# Minibinder mutations against a bacterial DUF4325 domain

A tyrosine stands out on one helix of the target, a bacterial DUF4325 domain-containing protein, sharing a surface with isoleucines, a glutamine and several charged residues. An 82-residue helical minibinder is modelled against this site. All structures and binding effects here are predictions rather than measurements, and they may be mistaken.

Target sequence: MNKKPEIIINIYDYAGSFAENKDVARTIREKYLFPALKEGKHVILDYSKVDSTTQSFTHALISSAIKNFKEDFFNIVSFKSCTETVRDIIGIVTEYMQKHI

Starting binder: MDDDDDDDEEFMIEVFEFLIEQLDEAVKKNDKKKFRKTSRRLAYFIETNPPFVEYLLKNNPKFAKLAIKFIKLLIKWYKERQ

Here is the predicted structure of the unmutated complex.
């Protein structure tokens, strides 16, 4: 239970301090997030140094995984080091997706 | 699975509608905690891309109607607590 393989994805390394570029979000999703989840790994989305993001970036990054894994998504993906703004944007998208799946 | 519908206009309208529905529920149930949380999220929703919000207000009647509903809910909330 506690010793499942984990992957840390540093959002800043790809998207910078304002994570808004949807093509970057799709790249993270396809190259790192989905492969790790399909292997049964847990993923930490680390928002260190990210000051803000957009609903569009967040939707592109995580909405497909939420649709695929449903409620289990929140057991296998974690968000770390989020500012208040980033946390609220992620909250908007995740709560929207939970109500509309 | 590889398909994500990234139509920013449709997504923005749907998220805005969702937040307005949450705000409406908070007003109806006099839920202060939910009202404050949802109002903060509406502020952040607008602040992430103000030119796009302005565009939608000018060009999308559904979005404009939701914005009016937002204002009406704020007025109702404050009137009922004065």

Every mutation is in the binder, and each candidate is built on the best design so far and compared with it.

## T48→V

The first candidate changes T48, a helix 3 residue that hydrogen-bonds to target Q55. The predicted outcome for binding is an improvement. Valine packs against target I89, while binder L19 gains contact with target I92 and the backbone of binder F45 bonds to Q55. Replacing a hydroxyl with a methyl probably suits the nonpolar isoleucine. V48 is carried forward.

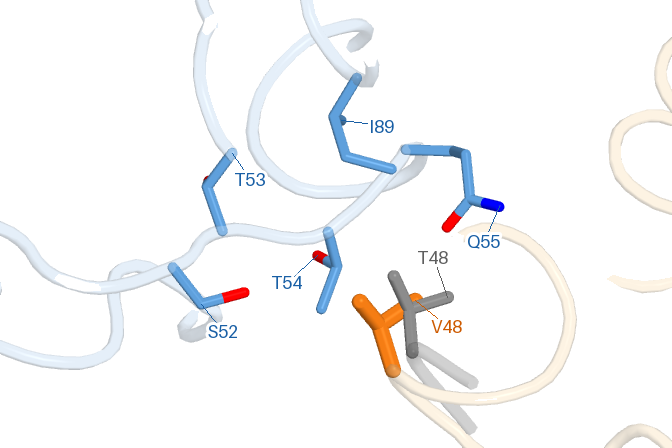
T48→V beside target Q55 and I89, with the old side chain gray, the new one orange and target residues blue. Throughout, dashed lines are the polar contacts of just the one model drawn; some don't hold up in repeat predictions, and the text doesn't count them.

## D4→S/M12→T/F45→E

D4 in helix 1 pairs with target R29, while M12 in helix 2 and F45 both lie against target Q55. The variant's predicted binding falls far short of the best design so far. No reliable pose emerges. A carboxylate near the target's isoleucines could be costly, but the three mutations cannot be separated.

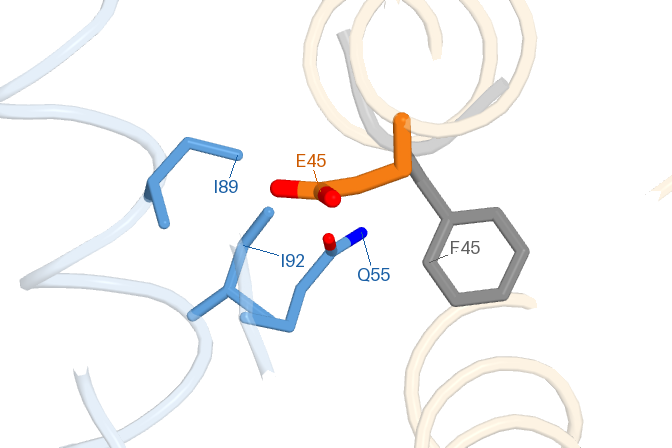
F45→E overlaid on the earlier pose, with target Q55, I89 and I92.

## D8→W

Here D8, which begins helix 2 and forms a salt bridge with target K22, becomes tryptophan. Predicted binding is greatly diminished, and the binder has no dependable placement. The lost charge pair, the added bulk or both may be responsible.

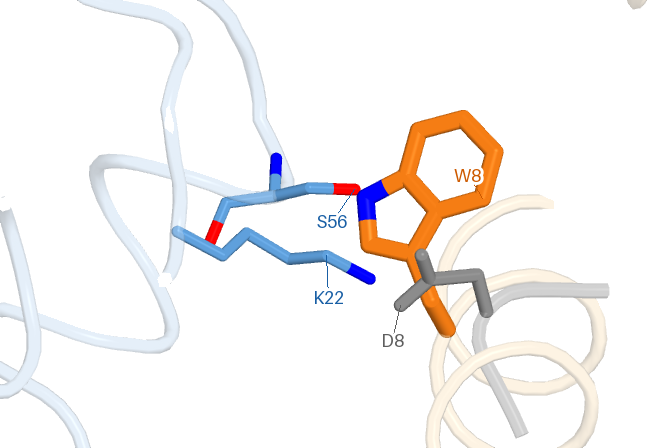
D8→W overlaid on the earlier pose, near target K22 and S56.

## D5→Q/R41→K/F45→T

D5 pairs with target R26, R41 lies along target G91 and I92 while bridging to D88 and E95, and F45 touches target Q55. This candidate is predicted to be the weaker binder. Q5 finds no steady partner, and K41 keeps only I92 and E95, although T45 hydrogen-bonds to Q55. Losing two salt bridges and some packing plausibly outweighs that bond.

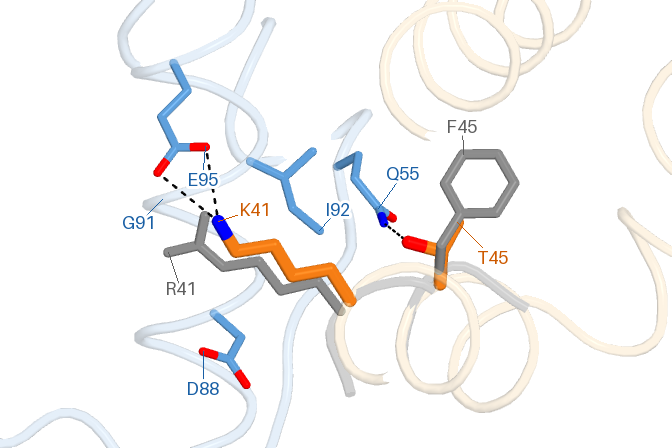
R41→K and F45→T with target Q55, D88, G91, I92 and E95.

## D4→G/D5→E/K37→E

D4 and D5 pair with target R29 and R26, and K37 in helix 3 only grazes target E95. Together, the mutations severely impair predicted binding, leaving the pose uncertain. Glycine may loosen helix 1, and E37 may repel E95, but neither is tested alone.

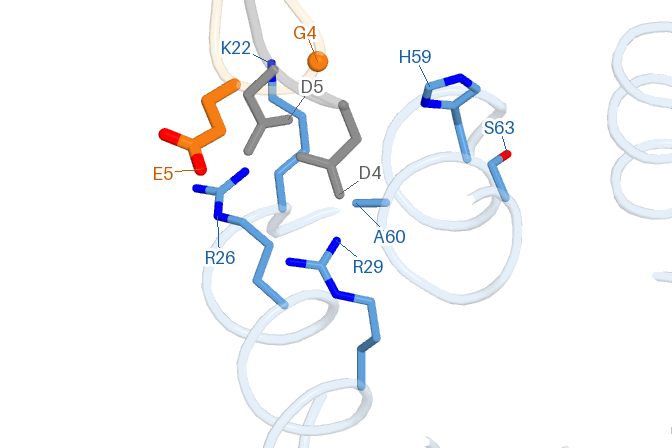
D4→G and D5→E near target K22, R26 and R29.

## E14→I/F18→I/F45→R

E14 hydrogen-bonds to the target's tyrosine, Y96. Binder F18 rests on target E95, Y96 and K99, and F45 on Q55. The predicted outcome is a steep decline, with no trustworthy pose. Removing two aromatic rings and placing a charge near nonpolar surface could explain it, though no single mutation can be blamed.

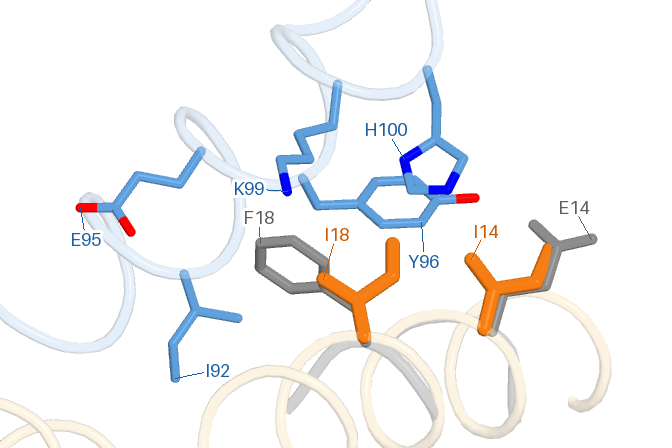
E14→I and F18→I overlaid on the earlier pose, around target E95, Y96 and K99.

## D8→G/F18→W/R40→K

D8 pairs with target K22, F18 covers target Y96 and its neighbours, and R40 in helix 3 pairs with target D88. The variant underperforms the best design so far in the prediction. G8 hardly reaches K22, W18 trades target K99 for H100, and K40 bridges to target E84 and D88. Binder L19 also loses I92, and R41 loses D88. These losses and the missing K22 salt bridge may jointly account for the decline.

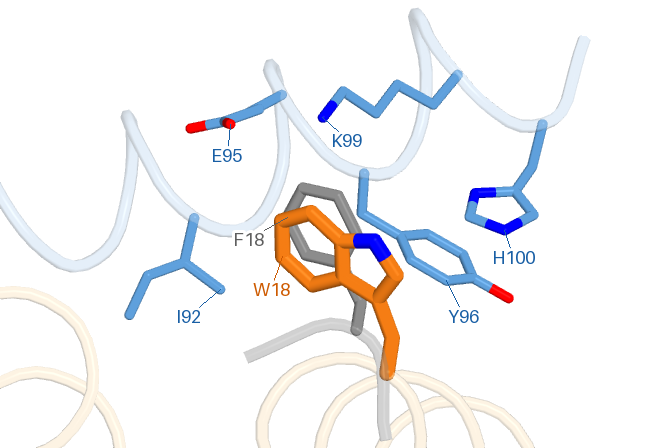
F18→W with target I92, E95, Y96, K99 and H100.

## L19→F

This candidate enlarges L19, the helix 2 residue resting on target I92. Predicted binding is sharply diminished, and no convincing complex forms. Both side chains are hydrophobic, so shape is the likely problem: a rigid ring may not fit where leucine does.

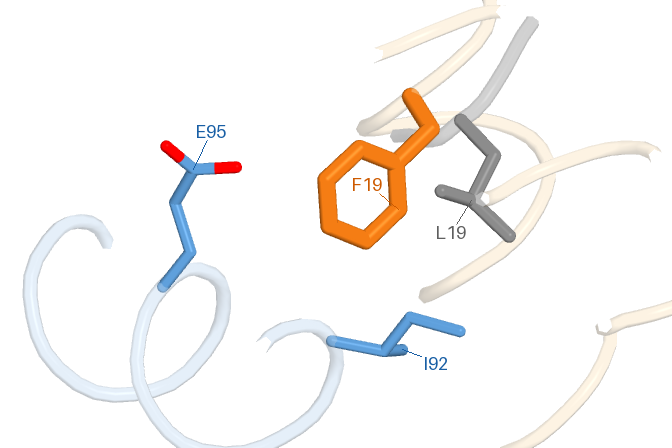
L19→F beside target I92 and E95.

## D2→E/L19→F/R40→K

D2 in helix 1 has no steady target contact, L19 meets target I92, and R40 pairs with target D88. The variant is expected to be much the weaker binder. Its pose is again unresolved. L19→F alone has a similar effect, so this says little about the two conservative mutations, except that they do not rescue it.

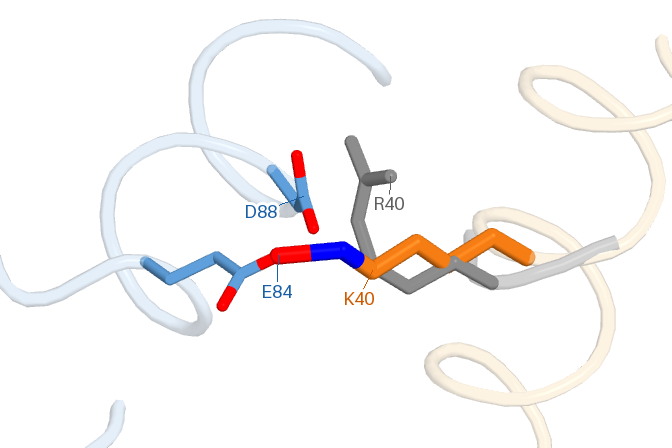
R40→K near target E84 and D88.

## V15→E

V15, in the middle of helix 2, sits against target Y96. Swapping in glutamate badly impairs predicted binding and yields no reliable pose. A charge here would probably be shielded from water without a partner to compensate.

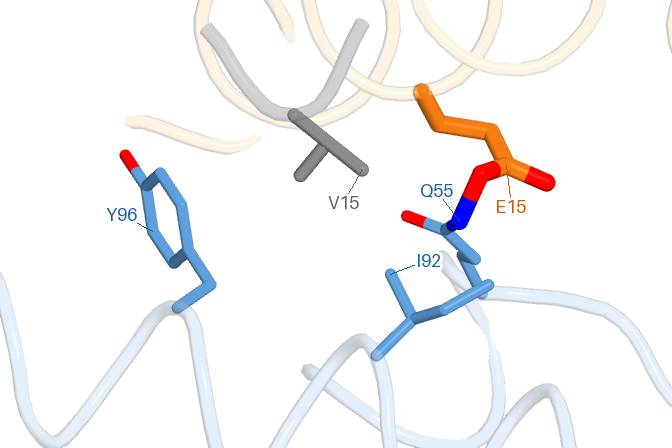
V15→E among target Q55, I92 and Y96.

## R40→Q

R40, which packs against target D88 and forms a salt bridge with it, becomes neutral glutamine. The predicted outcome is a decline, and the binder's placement becomes uncertain. This acidic part of the target appears to favor a positive charge.

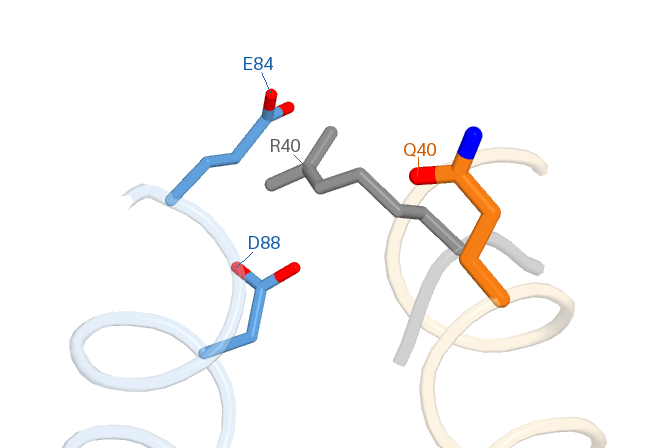
R40→Q facing target E84 and D88.

## Y44→T

Y44 in helix 3 lies across target E84, T85 and D88 and hydrogen-bonds to E84. The variant's predicted binding far outperforms the best design so far. Threonine packs against T85, D88 and now I89, and hydrogen-bonds to D88, although binder R41 loses its salt bridge there. The short side chain may let the helices sit closer while offering a methyl to I89 and a hydroxyl to D88. T44 is carried forward.

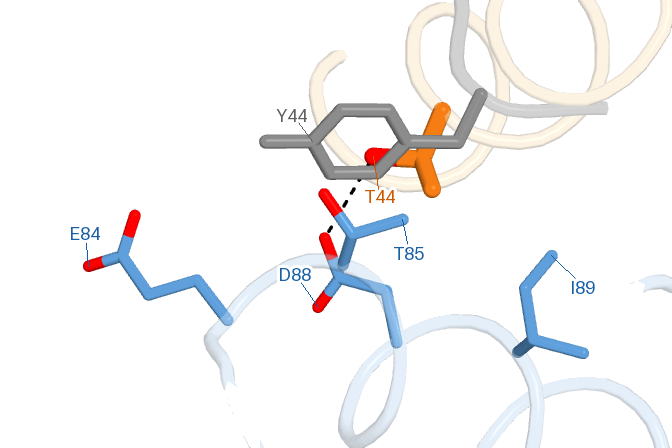
Y44→T with target E84, T85, D88 and I89.

## E47→K

Here the charge is reversed at E47, a helix 3 residue with no steady target contact. Predicted binding is essentially unaffected. Lysine hydrogen-bonds to target T85, but such a bond at the rim may offer little more than water does. The candidate is not kept.

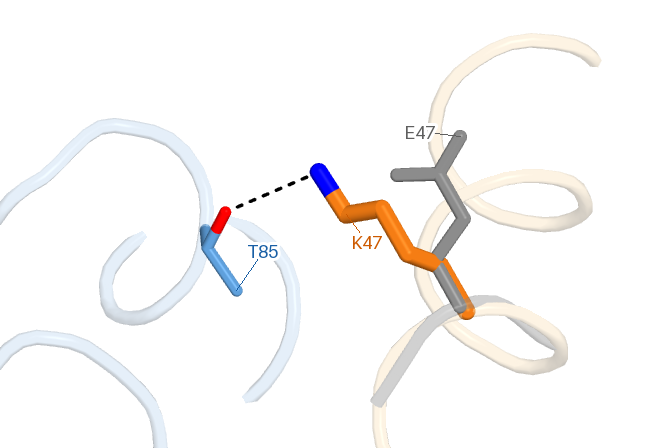
E47→K beside target T85.

## E14→I/R41→W/E47→K

E14 hydrogen-bonds to target Y96, R41 lies on target G91 and I92 and pairs with E95, and E47 has no steady partner. This candidate is predicted to be the stronger binder. I14 packs against Y96, W41 spreads across target D88, G91, I92 and E95, and K47 bonds to T85. Binder N49 gains a bond to target Q55, while V15 leaves Y96.

Glycine has no side chain, so G91 plausibly leaves room for a flat indole. Since E47→K is neutral alone, the gain more likely involves I14 or W41, but neither is isolated. All three are carried forward.

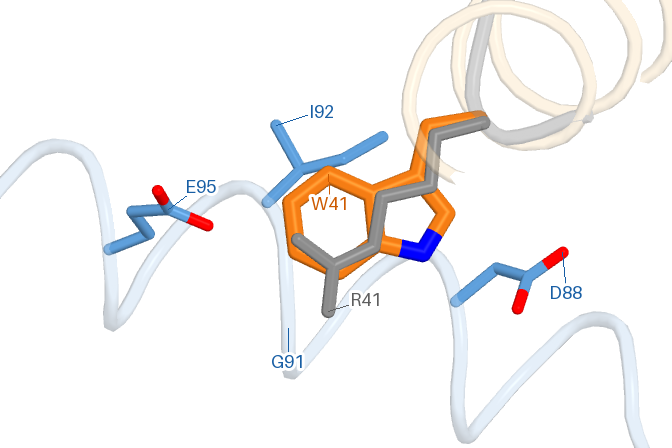
R41→W against target D88, G91, I92 and E95.

## M12→N/F18→Q/K34→S

M12 now only brushes target Q55, F18 contacts target E95, Y96, K99 and H100, and K34 in helix 3 sits near the like charge of target K99. The mutations do not appreciably alter predicted binding. N12 remains marginal, Q18 keeps only K99, and S34 has no steady contact. Binder V15 regains Y96 and binder Q22 bonds to E95, which, with the relief of repulsion, may offset the lost ring. The candidate is not kept.

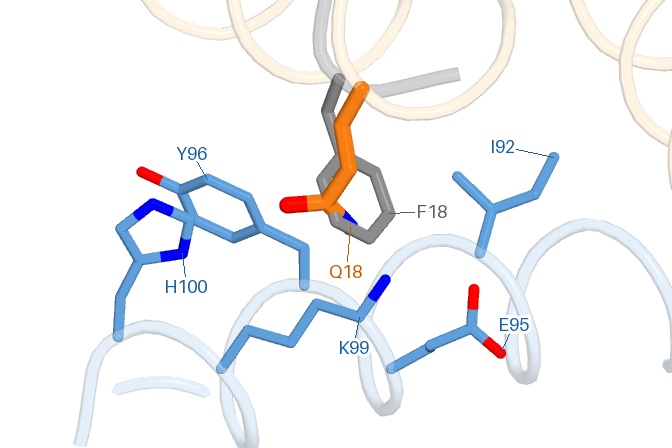
F18→Q with target I92, E95, Y96, K99 and H100.

## D4→Q/D5→E/V15→R

D4 now makes a backbone hydrogen bond to target K22, D5 pairs with target R26, and V15 touches target Q55. The predicted outcome is a large decline, with no credible pose. R15 is a reasonable suspect, given the effect of glutamate there, but the helix 1 mutations may contribute.

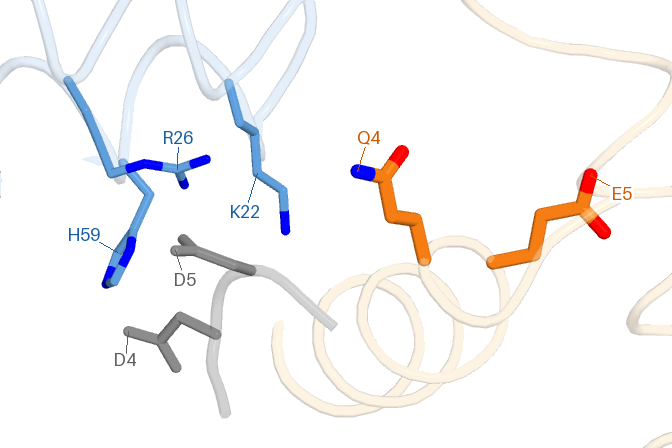
D4→Q and D5→E overlaid on the earlier pose, near target K22, R26 and H59.

## The resulting design

The best design overall carries E14→I/R41→W/Y44→T/E47→K/T48→V. It is predicted to bind far better than the starting binder, and its interface is modelled with confidence.

Final binder: MDDDDDDDEEFMIIVFEFLIEQLDEAVKKNDKKKFRKTSRWLATFIKVNPPFVEYLLKNNPKFAKLAIKFIKLLIKWYKERQ

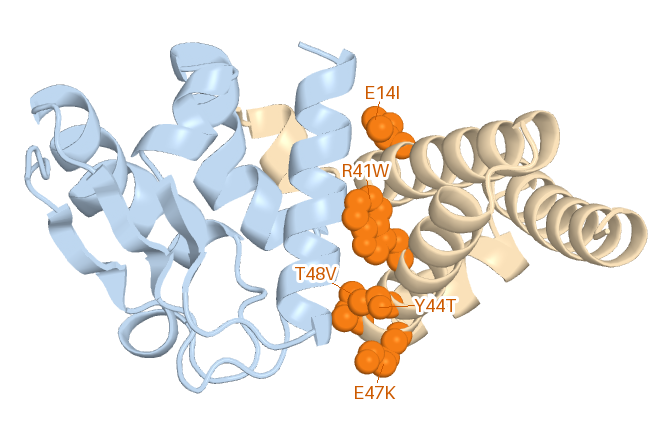
The whole final complex, with the target pale blue, the binder pale orange and side chains that differ from the start as orange spheres.

## What the target wants

The predictions favor compact side chains near target I89. Threonine at binder position 44 gives the largest gain and also bonds to target D88. Valine at 48 helps too, though its I89 contact does not persist in the final model.

Around target Q55, I92 and Y96, the favored surface is nonpolar, supplied by binder F11, I14, V15, L19, F45 and W41, which also covers target G91. Support for I14 and W41 comes only from a combined change. Binder F18 adds packing, but glutamine is tolerated there in one combination.

At the edges, the predictions favor complementary charges: binder D5 and D8 facing target R26 and K22, and binder R40 facing target E84 and D88. They disfavor a charge at position 15, phenylalanine at 19, tryptophan at 8 and neutral glutamine at 40. Every candidate that replaces D4, D5 or F45 also fares worse, though always with other mutations present.